The target is a Crp/Fnr family transcriptional regulator from Pseudomonadota.

Target sequence: MDQDLKAVHKAPLFSGLFPEELERLLAHARRRTLKAHETLFAEGDKARAFYFIVEGSVRLYRLSPQGDEKVIEILMAGQTFGEAVVFLGGHYPVYAATLSDAALVEIPTDDFVRVLKANGEIALRMLAGISMRLHQLINDVQALTLETAGQRVAGYLLDQCPADAHAADVHIQVHKNVVASRLGVKPETFSRVLATLRDLGLISVAGNDIHIADRARLVRWRDQAGPGSGS

Starting minibinder: SLKKFKSIFHELSEKFQKKVSSSKLSFEDFLFLLIAFLSNLEKILRAFYKYLKFKNENGPDEDEEEEADEIMEFYLNNF

Structure prediction before any mutation:
């Protein structure tokens, strides 16, 4: 159980807690071992516990009115499931069954809720821990979805071109530092991207005047510039 | 997709606001509701992140995107 508690402590829901707080919350938790393909709970059952996967995998699924199984998600070691029902009350919204031989920590709802309601500081620390894990995950998502500096600079230039033009001239009316600030890039990065586009033959630069020789070619370059490629 | 994630996030936020305004909540009950909201949001965002990582490594895939969208909708509807 002490090794299980170390694993549970890493879960987002618990990662902000002191070890002694976690021990109090999980005082009535117990380890369960299941063989592959064993049902853990059925859709509509009153939720009396939630779970953490120590080892193995669990599938969450629904049955159609015709009895066809539709798998919603497969969960692996290190994940919790069923916890939203604990905080909101009610019944399990899906079936859960093991996909492999598994070891779970079963956390009874009543004692967990009772300890949290009696110890608001633990609930606040739990909230802080989840918030920090969300912040980390949001940063990871942003890193995967943000346009590169190259995409932002090329997009700025293309926005100044008529969509049906083969070539265009763009005049930058304000200082390039102002343009860089609006695009969320450092001024030296803005200049470096312009130099890269010039060296590739995609643009010509004369002071604040930029000539785009082939709009379609610049669009293609922008569309191929993804996260991690616009340095 | 990012558009799908934004739609689900908006709907989850509306559900949270409705639960807050439709109930007389103690401070503890509000904390429970907020923990539930953030826990579901974490699972939704993980599903979106997993697809984005897959797409960046392997290119877009309609089946993988649909699987991620279904997981996100499941956690939205749990709340």

All structures and changes in binding described here are computed predictions, not measurements.

## Round 1

When L to V at position 31 and E to P at position 42 are modeled in the binder, the complex is greatly destabilized. Residue 31 trades target L124 for A123, and residue 42 loses target P12 and L137. Proline may disturb the binder's second helix, although its effect is not isolated. The starting design remains the parent.

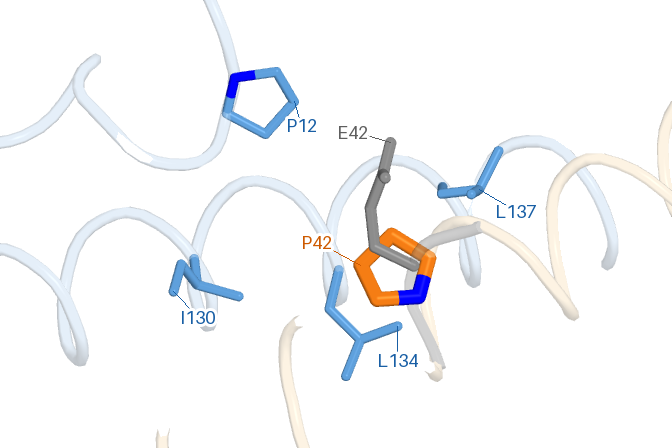
E to P at position 42, with the old side chain gray, the new one orange, and target P12, L134 and L137 blue. Only one of the repeated predictions is pictured each time, with dashes for its possible hydrogen bonds; the discussion ignores those that don't recur across predictions.

## Round 2

For N to K at position 56, predicted binding is essentially unaffected. A salt bridge to target E147 replaces a hydrogen bond to the backbone of target L144, perhaps an even exchange. The parent stays.

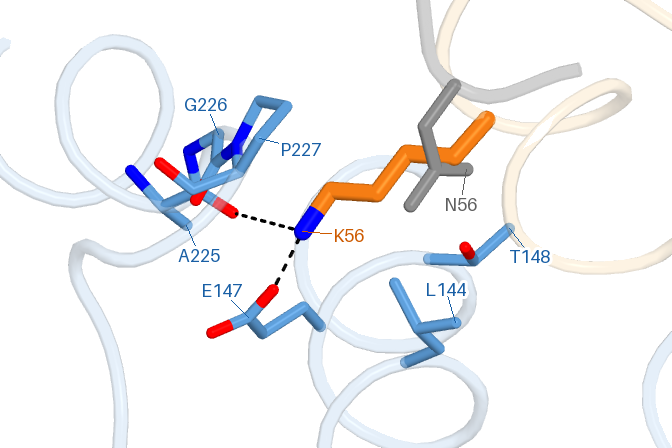
N to K at position 56, near target L144, E147 and T148.

## Round 3

The mutant with L to A at position 41 and L to V at position 45 should bind more avidly than the parent, and replaces it. Alanine only grazes target L134, where leucine rested. Residue 45 keeps target L137 and I138 and exchanges V141 for L134. Smaller side chains may fit this hydrophobic helix face better, but neither can be credited alone.

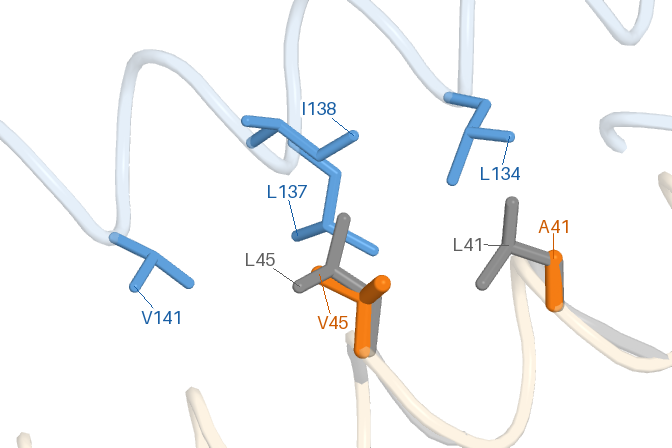
L to A at position 41 and L to V at position 45, facing target L134, L137, I138 and V141.

## Round 4

As a result of F to E at position 32 and N to Q at position 56, predicted affinity decreases sharply, and the parent stays. Residue 32 loses target F87, V113 and L116, keeping only K117. Residue 56, hydrogen-bonded to target T148 in this parent, switches to E147. Lost hydrophobic packing may contribute, but the two effects cannot be separated.

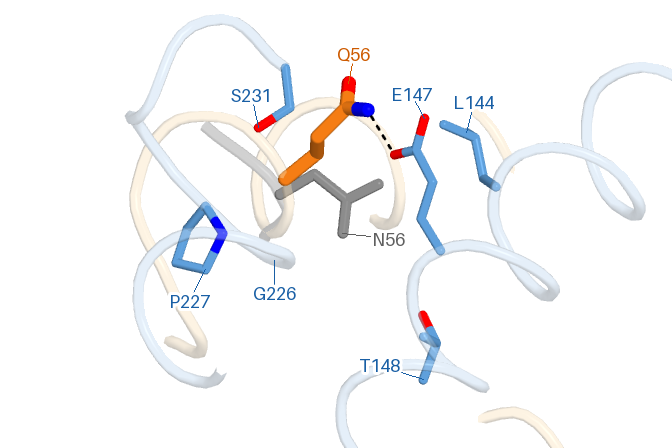
N to Q at position 56, near target E147, T148 and G226.

## Round 5

In our computational screen, N to D at position 77 is predicted to leave binding unchanged. Neither side chain makes lasting contact with the target from this site on the binder's third helix. The replacement is not kept.

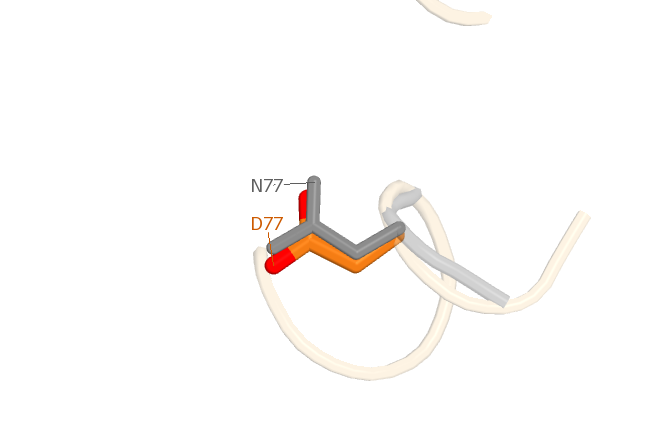
N to D at position 77, with no target residue close enough to draw.

## Round 6

With E to Q at position 11 and F to M at position 32, predicted binding comes out about equal to the parent's, and neither is kept. Position 11, in the first helix, stays out of contact. Methionine loses target V113 but retains F87, L116 and K117, suggesting that an aromatic ring is dispensable here.

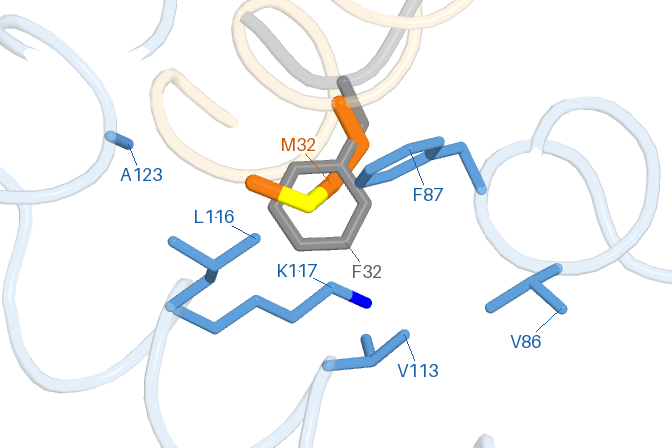
F to M at position 32, among target F87, V113, L116 and K117.

## Round 7

When F to Y at position 27 and I to L at position 35 are modeled, the complex is stabilized, giving a new parent. Residue 27, previously without stable contact, now brushes target L124. Leucine meets target F87, M126 and L127, as isoleucine did, while neighboring binder A36 gains contact with target A84. The helix may sit more snugly, though which replacement matters is unresolved.

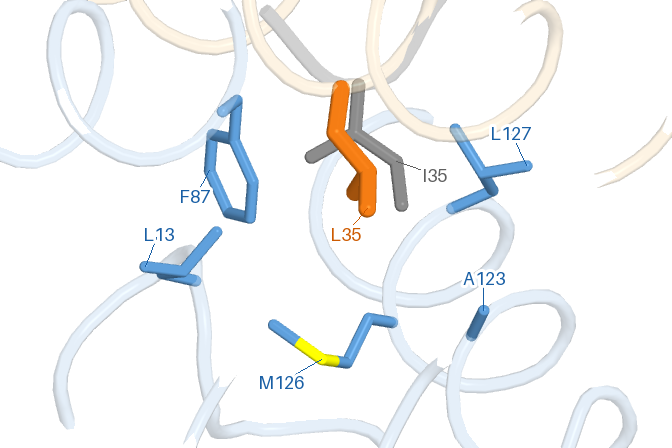
I to L at position 35, beside target F87, M126 and L127.

## Round 8

As for F to M at position 32 with N to K at position 56, predicted binding is unaffected, and the parent stays. Residue 32 loses target V113 and K117, and residue 56 gives up its hydrogen bond to target T148. A salt bridge between binder D29 and target K117 may compensate.

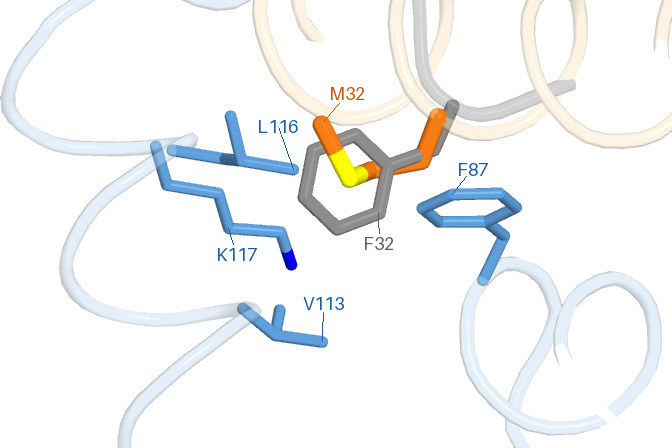
F to M at position 32, near target F87, L116 and K117.

## Round 9

The mutant with E to I at position 28 and L to Y at position 31 should bind much as the parent does, and is set aside. Residue 28 still rests on target K117. Tyrosine packs against target A123, L124 and L127, which leucine only skimmed, yet the fuller contact brings no evident benefit.

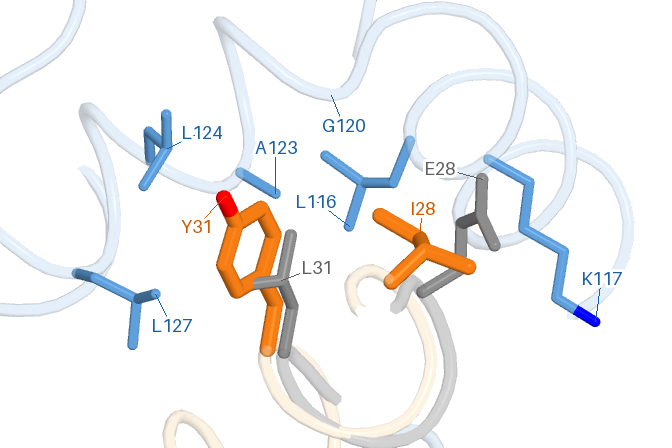
E to I at position 28 and L to Y at position 31, near target K117, A123, L124 and L127.

## Round 10

After E to A at position 28, predicted affinity holds. Most of the contact with target K117 disappears, suggesting that it contributes little. The parent is retained.

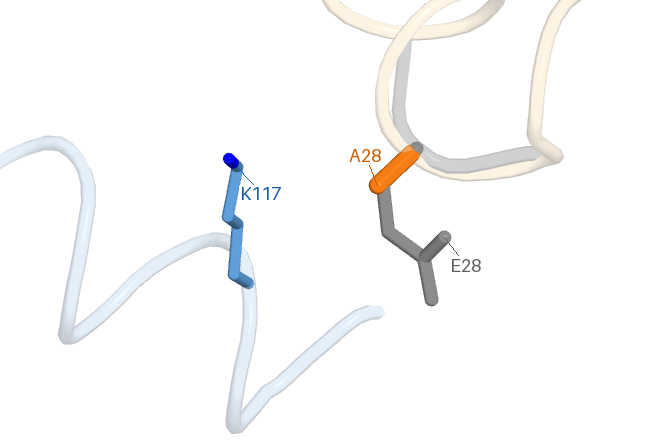
E to A at position 28, beside target K117.

## Round 11

In our computational screen, K to E at position 43 is predicted to weaken binding greatly. Lysine forms a salt bridge with target E83 and a hydrogen bond to the backbone of target T80. Glutamate loses both and lies near target E73, probably turning attraction into repulsion at this acidic patch. Lysine stays.

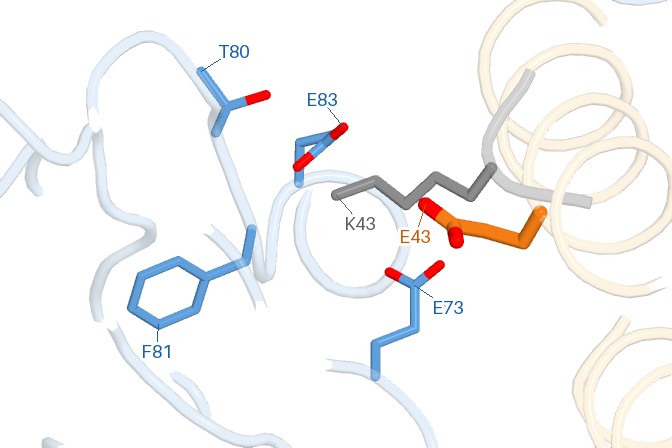
K to E at position 43, near target E73, T80 and E83.

## Round 12

With L to F at position 35 and F to Y at position 74, computed binding comes out level with the parent's, and neither is kept. Residue 35 adds target A123 to its contacts, while residue 74 keeps target I72, P93 and V94. Both sites appear to tolerate extra bulk.

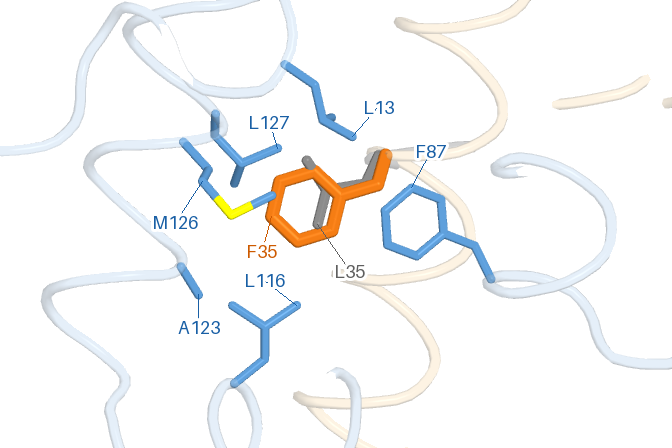
L to F at position 35, among target F87, A123, M126 and L127.

## Round 13

When E to F at position 42 is modeled, the complex is stabilized, and this design becomes the parent. Phenylalanine keeps glutamate's contacts with target P12 and L137 and also reaches R133 and L134. An aromatic ring probably covers this largely nonpolar surface better than a carboxylate, which is costly to remove from water.

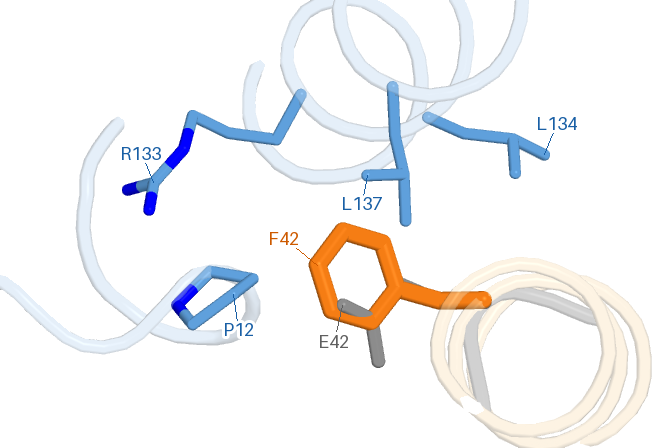
E to F at position 42, near target P12, R133, L134 and L137.

## Round 14

For Y to V at position 27 with E to Q at position 70, predicted binding is unaffected, and the parent stays. Residue 27 loses its light contact with target L124, and residue 70 its salt bridge to target K70. Neither interaction seems essential.

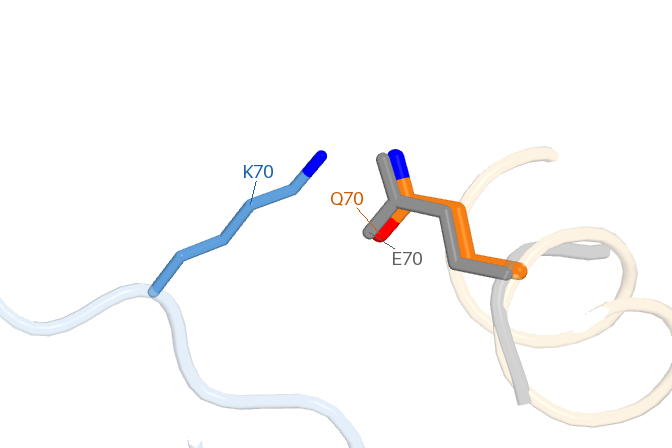
E to Q at position 70, beside target K70.

## Round 15

The mutant with Y to R at position 27 and F to Y at position 54 should bind as the parent does, and is not kept. Arginine loses the glancing contact with target L124, and neither residue at position 54 engages the target, so both sites appear peripheral.

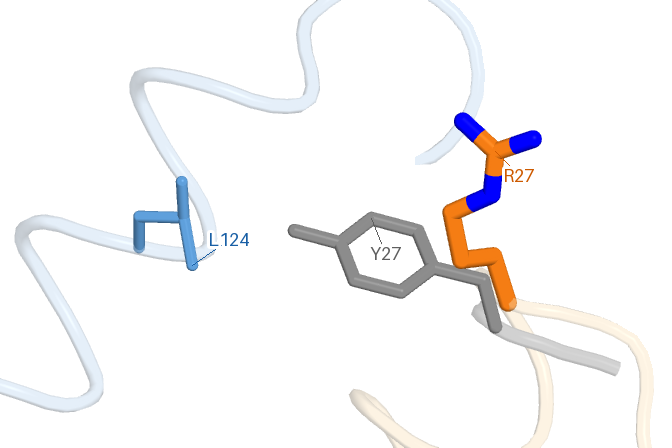
Y to R at position 27, near target L124.

## Round 16

Following F to D at position 32 and V to T at position 45, predicted affinity holds, and the parent stays. Threonine, similar in shape to valine, keeps target L134, L137 and I138. Aspartate loses target V113 and L116 but retains F87 and, along with binder D29, forms a salt bridge to target K117. These interactions may offset the lost packing; glutamate in round 4 had neither the F87 contact nor the bridge.

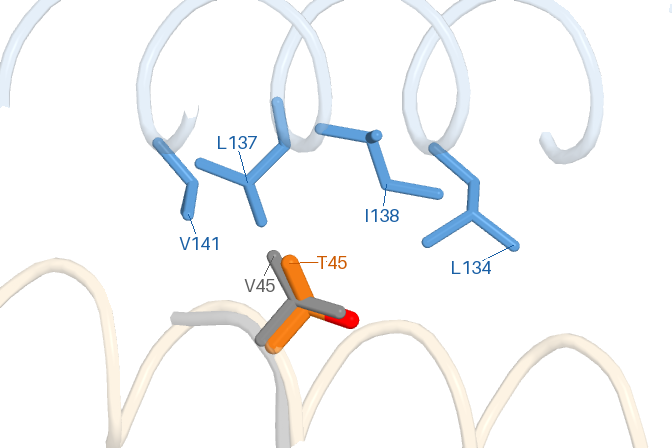
V to T at position 45, facing target L134, L137 and I138.

## Round 17

In our computational screen, L to W at position 31 with Y to E at position 75 is predicted to weaken binding, and both are discarded. Tryptophan makes fuller contact than leucine with target A123, L124 and L127. Residue 75 loses its packing and hydrogen bond with target E73 and places a like charge beside it. Repulsion is the likelier cause, since position 31 tolerated tyrosine, but tryptophan cannot be excluded.

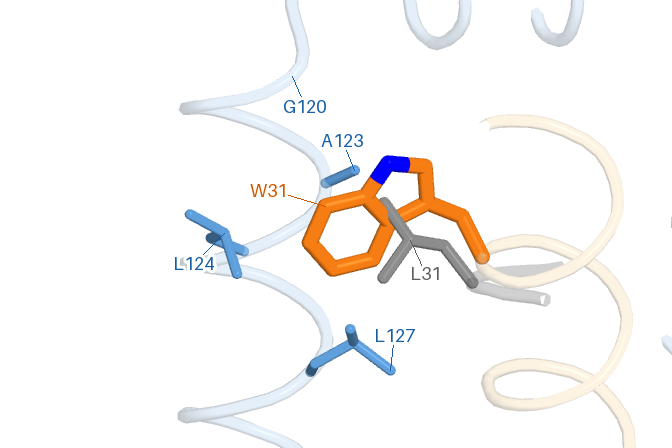
L to W at position 31, near target A123, L124 and L127.

## The design and its interface

The best design carries the replacements from rounds 3, 7 and 13. Its interface is modeled with confidence, and it is predicted to bind far better than the starting design.

Final sequence: SLKKFKSIFHELSEKFQKKVSSSKLSYEDFLFLLLAFLSNAFKIVRAFYKYLKFKNENGPDEDEEEEADEIMEFYLNNF

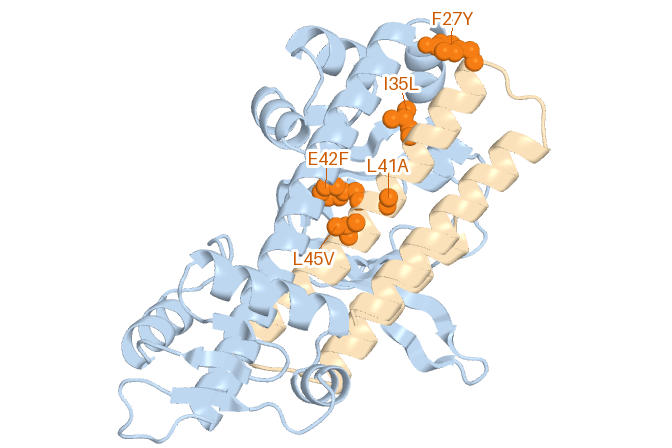
The final complex, with the target pale blue, the binder pale orange and the changed side chains as orange spheres.

The predictions favor a hydrophobic face on the binder's second helix, laid against target F87 and the helical surface from M126 to L144. Phenylalanine at binder position 42 is the only gain traced to a single replacement. Small residues at 41 and 45 are favored as a pair, as is L35 with Y27, although position 27 accepts other side chains. Binder F48, Y49 and L52 extend this face but remain untested. Position 32 accepts phenylalanine, methionine or, alongside T45, aspartate, all of which touch target F87.

At the target's acidic patch around E73 and E83, the predictions favor lysine at binder position 43 and probably a hydrogen-bonding tyrosine at 75, with an aromatic residue at 74 against target I72, P93 and V94. They argue strongly against glutamate at 43. Glutamate at 32 or 75 and proline at 42 are also best avoided, though that evidence comes only from paired replacements.